The target was an SRPBCC family protein with the sequence: MENLSSYESRIGKIRSGEEKIFNFVTDMRNFSRFLPGHTVENWEASADKCSFEVSPVGKSRISIVRKDPYNTVKYTGYGLNNTEFNLWVQLKELHANDTRVKLTIKADLNPGLKMLASKYIKDFLDKLVSGMEEFKDWDNTNC

The starting design was a 63-residue minibinder: MSEKEKAYQKAFDSKDVEAVLKVALEFKDFPVFIGALILLFYSPEEREEFAKDLADFLREQLN

Predicted structure:
């Protein structure tokens, strides 16, 4: 029996408008800003998708599969042969330049690995939210 | 025995927890995207902690 595991980040507070944040995160070319250059090989990207390689893990691909302007973006991550995870970015602007963000990952995890993986997925989501809270160039599209 | 079991035993015998992680990634005994997250976004100290946790988990399963 397959069980999808779901993980949510804490709620983050970003000092920018939801439209600016949405436009930035829906261009996958901006994702390269967060990748270490000497660890990643064969980076390729367009607005809706990217691919890259990390040894010894192999090739990874991430695609935007749904855009709901300006509050929700859904991404799918692909490993070697199969979909490995889905990621949602959810935004809610409360005031001008004051937006709440929540990230969700869903993945089909082996029950034996679920406890170990859950710790590191949750930690990663909180790391990502913290990075978004510190990021200041939401209207800058340079990589 | 098998190539996989020999590789794990060599890694465990080395007392190098990162060697165990490398074997697990090469044989796909761990979800690939999690391995990628660890390699891309975690500090050396955090990667060492993950490698230790993974080695303990796998050692229990391999007996």
């Amino acid at each position: 029996m397959e069980n999808l595991s779901s993980y949510e980040s804490r709620i983050g507070k970003i000092r920018s408008g939801e439209e600016k944040i949405f436009n930035f995160v829906t261009d996958m070319r901006n994702f390269s800003r967060f990748l270490p250059g000497h660890t990643v090989e064969n980076w390729e990207a367009s607005a809706d998708k990217c691919s890259f390689e990390v040894s010894p893990v192999g090739k990874s691909r991430i695609s935007i599969v749904r855009k709901d302007p300006y509050n929700t973006v859904k991404y799918t991550g692909y490993g070697l042969n199969n979909t490995e995870f889905n990621l949602w970015v959810q935004l809610k602007e409360l005031h001008a330049n004051d937006t709440r963000v929540k990230l969700t990952i869903k993945a089909d995890l082996n029950p034996g690995l679920k406890m170990l993986a859950s710790k590191y997925i949750k930690d990663f989501l909180d790391k990502l939210v913290s990075g978004m809270e510190e990021f200041k160039d939401w209207d800058n599209t340079n990589c | 025995m098998s190539e996989k079991e020999k590789a794990y035993q060599k890694a465990f015998d080395s007392k190098d927890v990162e060697a165990v992680l490398k074997v697990a990634l090469e044989f796909k005994d761990f979800p690939v995207f999690i391995g990628a997250l660890i390699l891309l976004f975690y500090s050396p100290e955090e990667r060492e902690e993950f490698a230790k946790d993974l080695a303990d988990f796998l050692r229990e399963q391999l007996n």

All structures and binding changes described here are computational predictions, not experimental observations.

The first mutant carried L37T in binder helix 3, where the leucine rested against target F124. Incorporating L37T was predicted to leave affinity about the same. The threonine still reached F124, which suggested that a smaller side chain could supply this contact. The starting design remained the parent, meaning the best design so far and the basis of the next mutant.

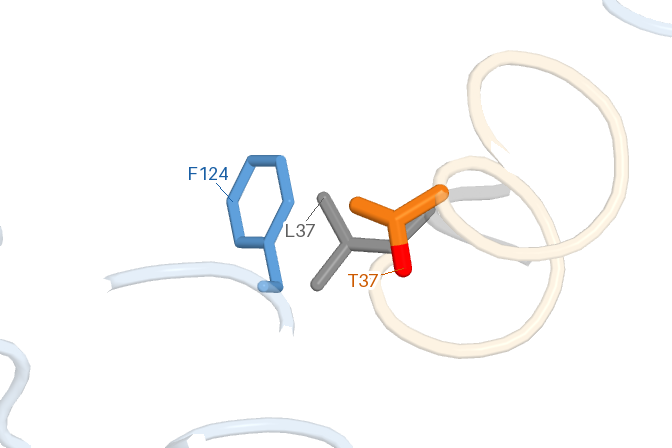
Binder substitution L37T beside target F124, with the old side chain in gray, the new one in orange and the target in blue. Each close-up shows one of several predicted models, with close polar atoms joined by dashes; the text counts only contacts that most of the models share.

The second mutant combined L40M and L54D. L40 in helix 3 contacted target P36, T39 and V54, and L54 in helix 4 contacted target L116. In summary, the pair was a large predicted setback. No reliable complex was obtained. Placing a carboxylate against a target leucine was plausibly costly, although the methionine may also have contributed.

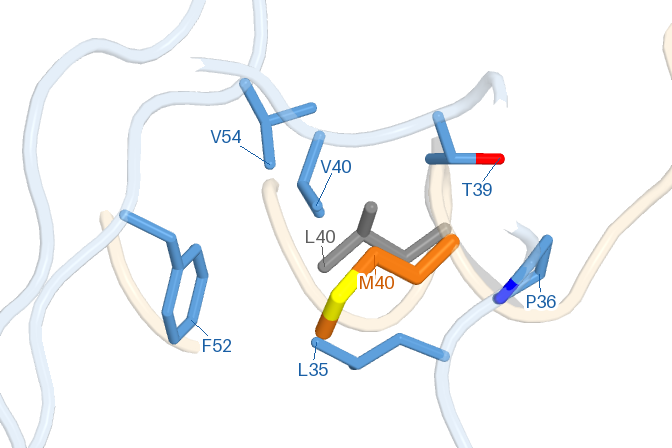
Binder substitution L40M among target L35, P36, T39, V40, F52 and V54.

F41L and F50L replaced two binder phenylalanines that lay against target F124 and Y120, respectively. In silico, this mutant's affinity declined relative to the parent. Its placement on the target was uncertain. Leucine is hydrophobic but lacks a broad ring face, so one or both sites may have depended on aromatic packing.

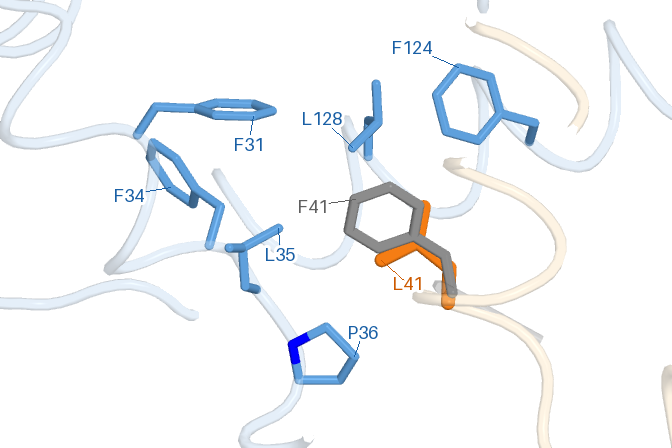
Binder substitution F41L with target F31, F34, L35, P36, F124 and L128.

F50Y and D53N altered two helix 4 residues around target Y120. F50 packed against it, while D53 hydrogen-bonded to it and formed a salt bridge with target K119. Benchmarked against the parent, the mutant ranked lower for predicted binding. Its contacts could not be assigned with confidence. Asparagine lacks the charge needed for the salt bridge, but that cost could not be separated from any effect of the added hydroxyl.

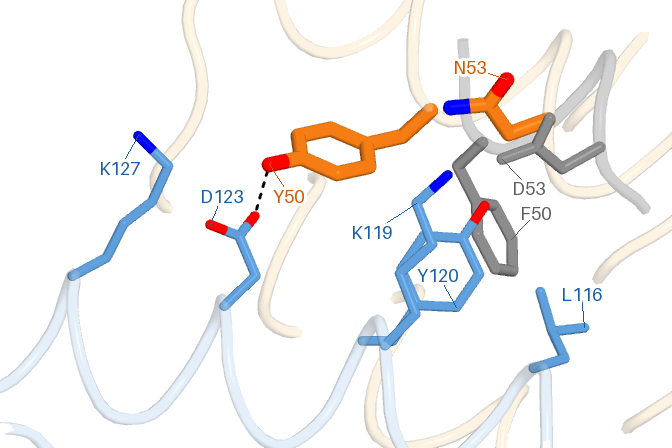
Binder substitutions F50Y and D53N with target L116, K119, Y120, D123 and K127.

I38N replaced a helix 3 isoleucine that also leaned on target Y120. Incorporating it was predicted to reduce affinity, and no dependable binding mode emerged. The small, polar amide was probably a poor replacement for a hydrocarbon surface against the tyrosine ring.

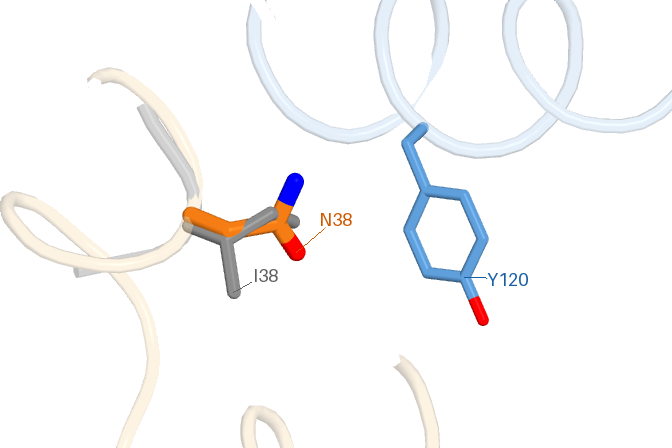
Binder substitution I38N beside target Y120.

E18K and L25K placed two lysines in helix 2. E18 had no consistent target contact, and L25 touched target V57. Overall, the computed result was an improvement, and this mutant became the parent. K18 lay against target P56, while K25 kept the contact with V57. Binder L21, L40 and F50 gained contacts with target V57, V40 and L116, respectively. In exchange, binder F33 lost target L109, L40 lost target P36, and E49 lost its salt bridge to target K119. Lysine can pack through its methylene groups while leaving its charge in water, which may have suited this edge of the site. Neither substitution was tested alone.

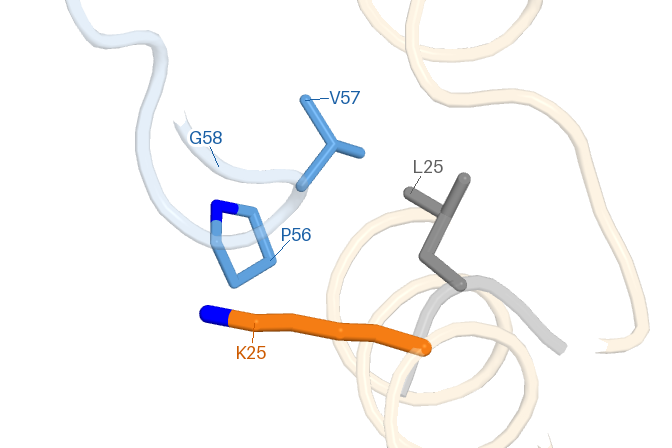
Binder substitution L25K near target P56, V57 and G58, with the old binder superimposed on the new pose.

G35D and D53F were introduced together. Binder G35 only grazed target V57, whereas D53 made polar contacts with target K119 and Y120. In silico, affinity fell far below that of the parent, and the complex could not be modelled reliably. Phenylalanine could make neither of those polar contacts, and aspartate added bulk and charge beside a target valine. Either change could have caused the loss.

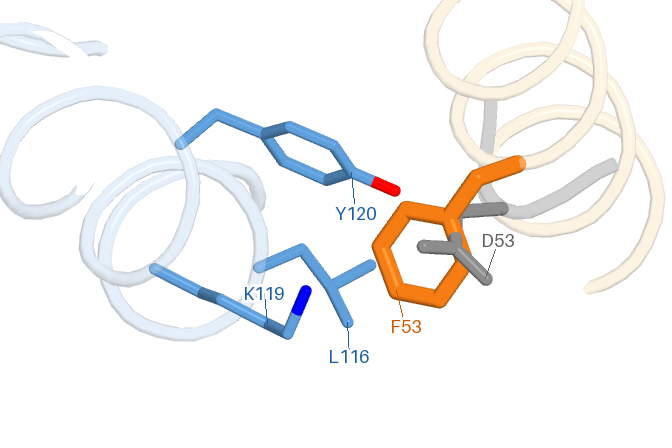
Binder substitution D53F with target L116, K119 and Y120.

F33I changed a helix 3 residue that nestled among target E84, F85, A107 and I121 and made a backbone hydrogen bond to E84. Against the parent, the mutant ranked far lower for predicted binding. It had no well-defined bound position. Because isoleucine is also hydrophobic, the pocket appeared to need the reach and flat shape of the ring.

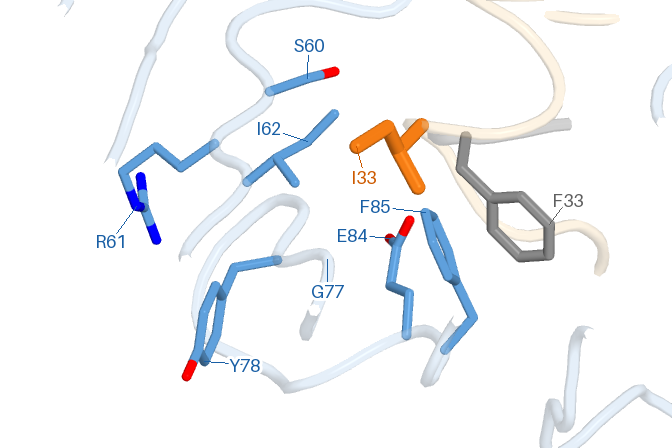
Binder substitution F33I among target S60, R61, I62, G77, Y78, E84 and F85.

F41L was next paired with Y42K. Binder F41 contacted target L35, P36 and F124. Y42, in the following loop, packed against target Y120 and K127 and hydrogen-bonded to the backbone of Y120 and F124. Incorporating both substitutions was predicted to reduce affinity sharply, and no trustworthy pose resulted. Likely causes were the removal of two adjacent rings and the new positive charge near target K127.

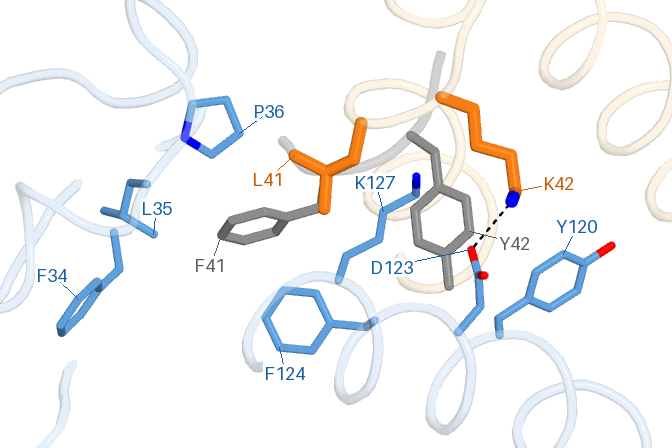
Binder substitutions Y42K and F41L with target F34, L35, P36, Y120, D123, F124 and K127.

Y42F and S43T changed the same tyrosine, with its hydrogen bonds to the target backbone, and a loop neighbour that had no lasting target contact. The net prediction was an improvement, and both substitutions were carried forward. F42 lay against target Y120, D123, F124 and K127, while T43 still made no steady contact. Binder E49 regained its salt bridge to target K119 and F50 gained a backbone hydrogen bond with target Y120, although I34 lost target A117. Ring packing seemed to matter more here than the hydroxyl, but an effect of threonine on the loop could not be excluded.

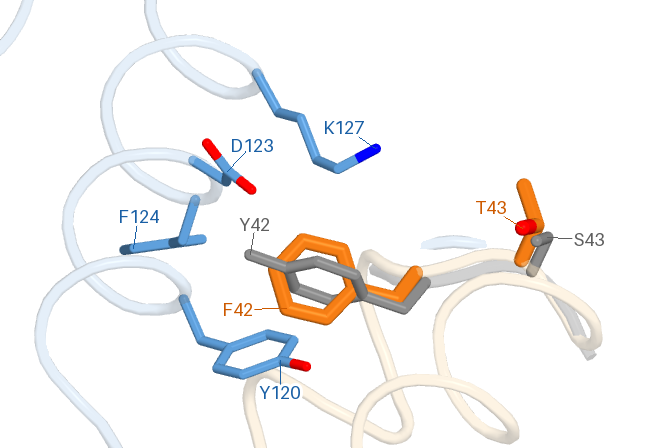
Binder substitutions Y42F and S43T with target Y120, D123, F124 and K127.

F57Y added a hydroxyl to a helix 4 ring that sat against target G112. In silico, affinity improved greatly over the parent, and this mutant took its place. Y57 covered target G112, L113 and L116. Binder I34 recovered target A117, while P31 and V32 lost packing against target E84 and L54 drew back from L116. The gain probably reflected better seating of the ring at the start of this target helix, since no hydrogen bond to the target was identified for the hydroxyl.

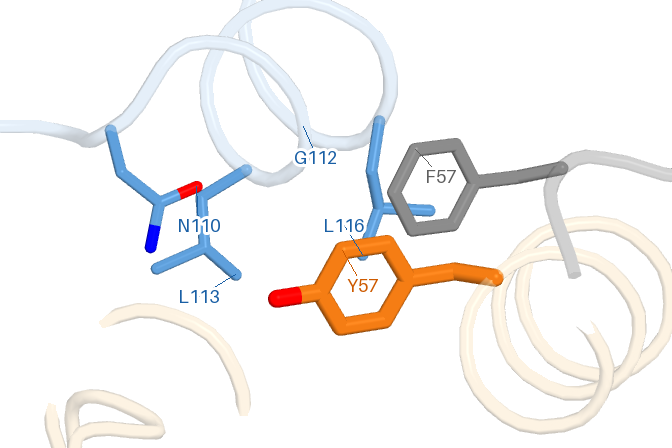
Binder substitution F57Y with target N110, G112, L113 and L116.

K18L and Y57V replaced the binder lysine on target P56 and the tyrosine spanning target G112, L113 and L116. Benchmarked against the parent, the mutant ranked far lower for computed binding. L18 merely brushed target S55 and P56, and V57 retained only L113. Among other shifts, binder P31 moved from target L113 to E84. Valine was probably too short to cover the tyrosine's patch, though the diminished contact at position 18 may have added to the loss.

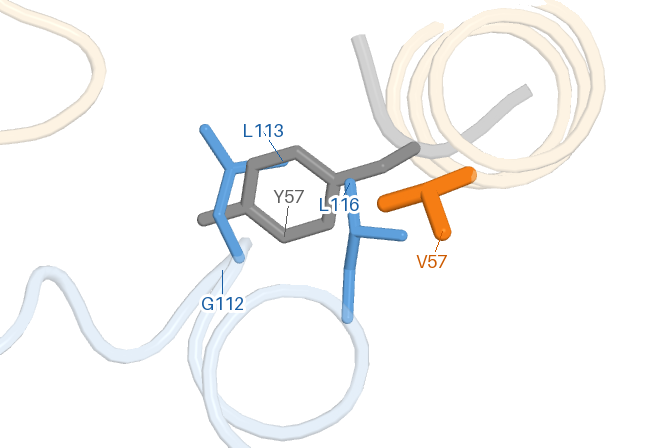
Binder substitution Y57V near target G112, L113 and L116, with the old binder superimposed on the new pose.

A36S and L54I altered two lightly engaged binder residues. A36 skimmed target V54, V57 and S60, and L54 now scarcely reached target L116. Incorporating the pair was predicted to weaken binding greatly. S36 packed against V54 and I54 against L116, but binder K25 lost a hydrogen bond to the target P56 backbone, I34 lost target A117, and L39 lost target V57. Closer local contact may have displaced other parts of the interface, and a hydroxyl beside valines may have been unfavorable.

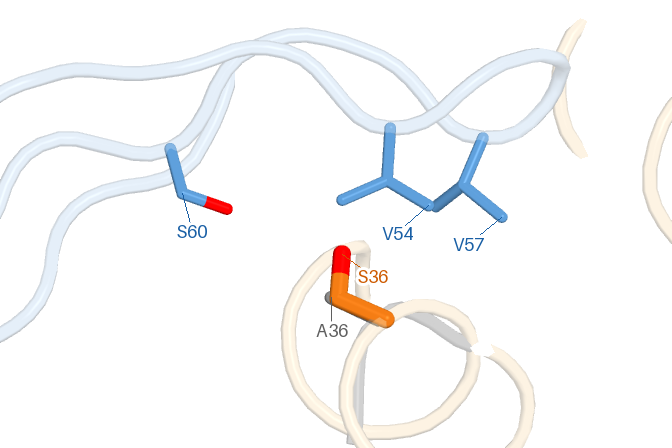
Binder substitution A36S with target V54, V57 and S60.

G35E gave a side chain to the helix 3 glycine that lay just within reach of target V57. In summary, it was a large predicted setback. E35 packed against V57, and binder K25 gained a hydrogen bond to that residue's backbone. However, binder L21 and K22 lost their contacts with target V57 and P56, respectively. Together with the earlier mutant containing G35D, this suggested that an acidic side chain disturbed the close approach allowed by glycine.

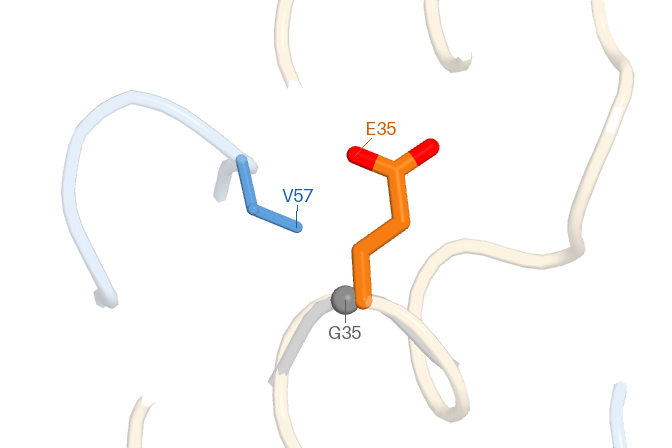
Binder substitution G35E beside target V57.

L37I and D53E changed the binder leucine on target F124 and the aspartate that engaged target K119 and Y120. In silico, affinity was on par with the parent, which was retained. I37 touched target I121 as well as F124, and E53 preserved the salt bridge, hydrogen bond and packing of D53. Both positions appeared to tolerate a modest change of shape when their contacts survived.

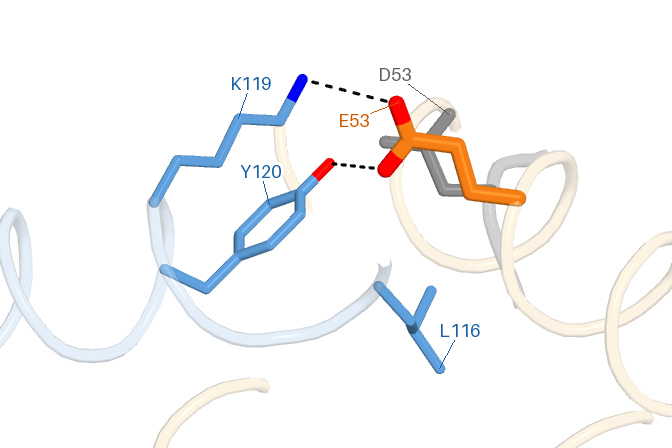
Binder substitution D53E with target L116, K119 and Y120.

L37W was combined with F50Q. Binder L37 contacted target F124, while F50 packed against target L116 and Y120 and made a backbone hydrogen bond with the latter. Compared with the parent, the mutant ranked far lower for predicted binding, and its bound arrangement was unresolved. Tryptophan may have overfilled a site that accepted threonine and isoleucine, or glutamine may have failed to replace the ring at position 50.

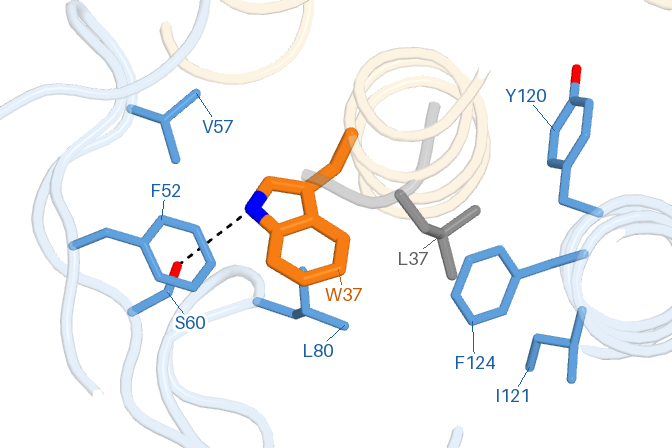
Binder substitution L37W among target F52, V57, S60, L80, Y120, I121 and F124.

I34L moved the branch point of a helix 3 side chain that touched target A117. Incorporating it was predicted to reduce affinity greatly. L34 reached target L113, A117 and I121, and binder F30 and A36 also gained contacts. Meanwhile, binder K25 lost its hydrogen bond to the target P56 backbone and L39 lost target V57. The helix may have shifted, but the contacts did not explain the size of the loss.

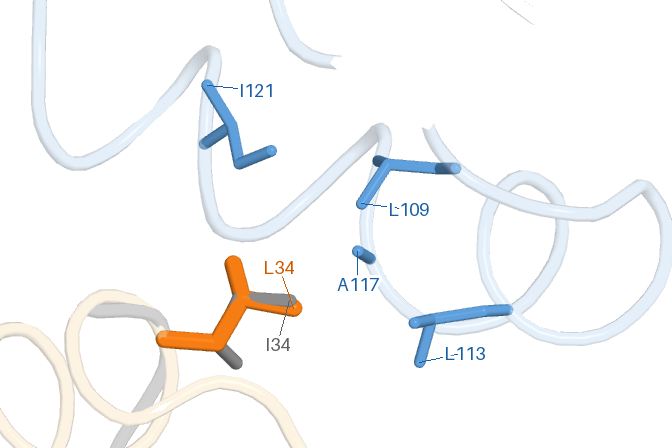
Binder substitution I34L with target L109, L113, A117 and I121.

L39F and F41Y enlarged two helix 3 residues. L39 rested on target V54 and V57, and F41 on target L35 and F124. The computed result was a major setback. F39 only grazed V54, while Y41 hydrogen-bonded to the target F34 backbone and packed against target F124 and L128. Binder V32 lost target G79, and F33 lost both its packing and its hydrogen bond with target E84. Added bulk at one end of the helix may therefore have unseated the other.

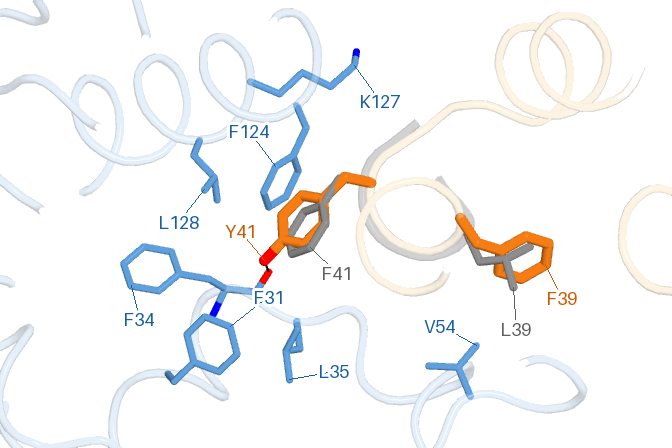
Binder substitutions F41Y and L39F with target F31, F34, L35, V54, F124, K127 and L128.

A36L replaced the binder alanine that lightly touched target V54, V57 and S60. In silico, affinity declined steeply relative to the parent. L36 packed against both valines and binder L54 regained target L116, but binder V32, I34 and L39 lost target G79, A117 and V57, respectively. The last two losses had also accompanied A36S, suggesting that a side chain larger than alanine acted as a wedge here.

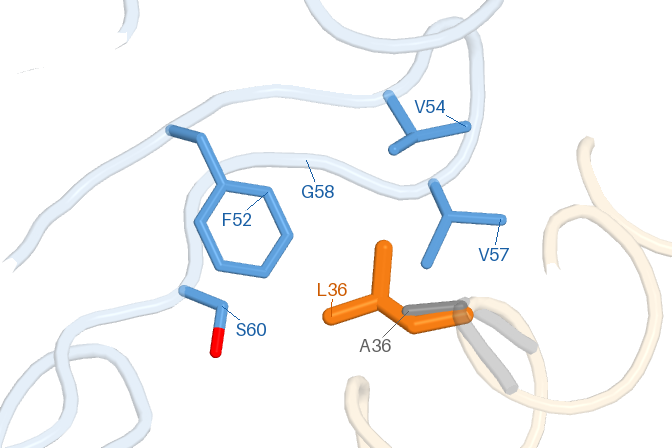
Binder substitution A36L with target F52, V54, V57, G58 and S60.

The best design carried E18K, L25K, Y42F, S43T and F57Y. It ranked far above the starting design for predicted binding, and its interface was modelled with confidence. Its sequence was: MSEKEKAYQKAFDSKDVKAVLKVAKEFKDFPVFIGALILLFFTPEEREEFAKDLADYLREQLN

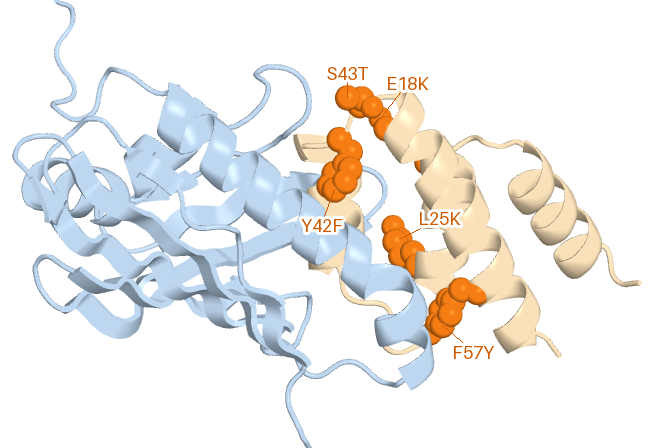
The final complex, with the target in pale blue, the binder in pale orange and the side chains that differ from the start as orange spheres.

Taken together, the predictions favored a closely fitted, hydrophobic helix 3. Binder F33 supplied a ring for the pocket formed by target E84, F85, A107 and I121, while isoleucines at 34 and 38 met target A117 and Y120. Binder L39 and L40 covered the region around target V54, and F41 lay on target L35 and F124. Positions 35 and 36 fared best as glycine and alanine, whereas position 37 accepted leucine, isoleucine or threonine.

Around this core, the clearest predicted gain came from tyrosine at binder position 57, against target G112, L113 and L116. Paired substitutions also supported lysines at 18 and 25 beside target P56, phenylalanines at 42 and 50 around target Y120, and an acidic residue at 53 facing target K119. Binder E46 and E49 added salt bridges to target K127 and K119. The predictions disfavored added bulk or charge at 35 and 36, loss of the interface rings, a polar residue at 38, and even leucine at 34. They did not reward extra local contact that came at the expense of the fit along the rest of helix 3.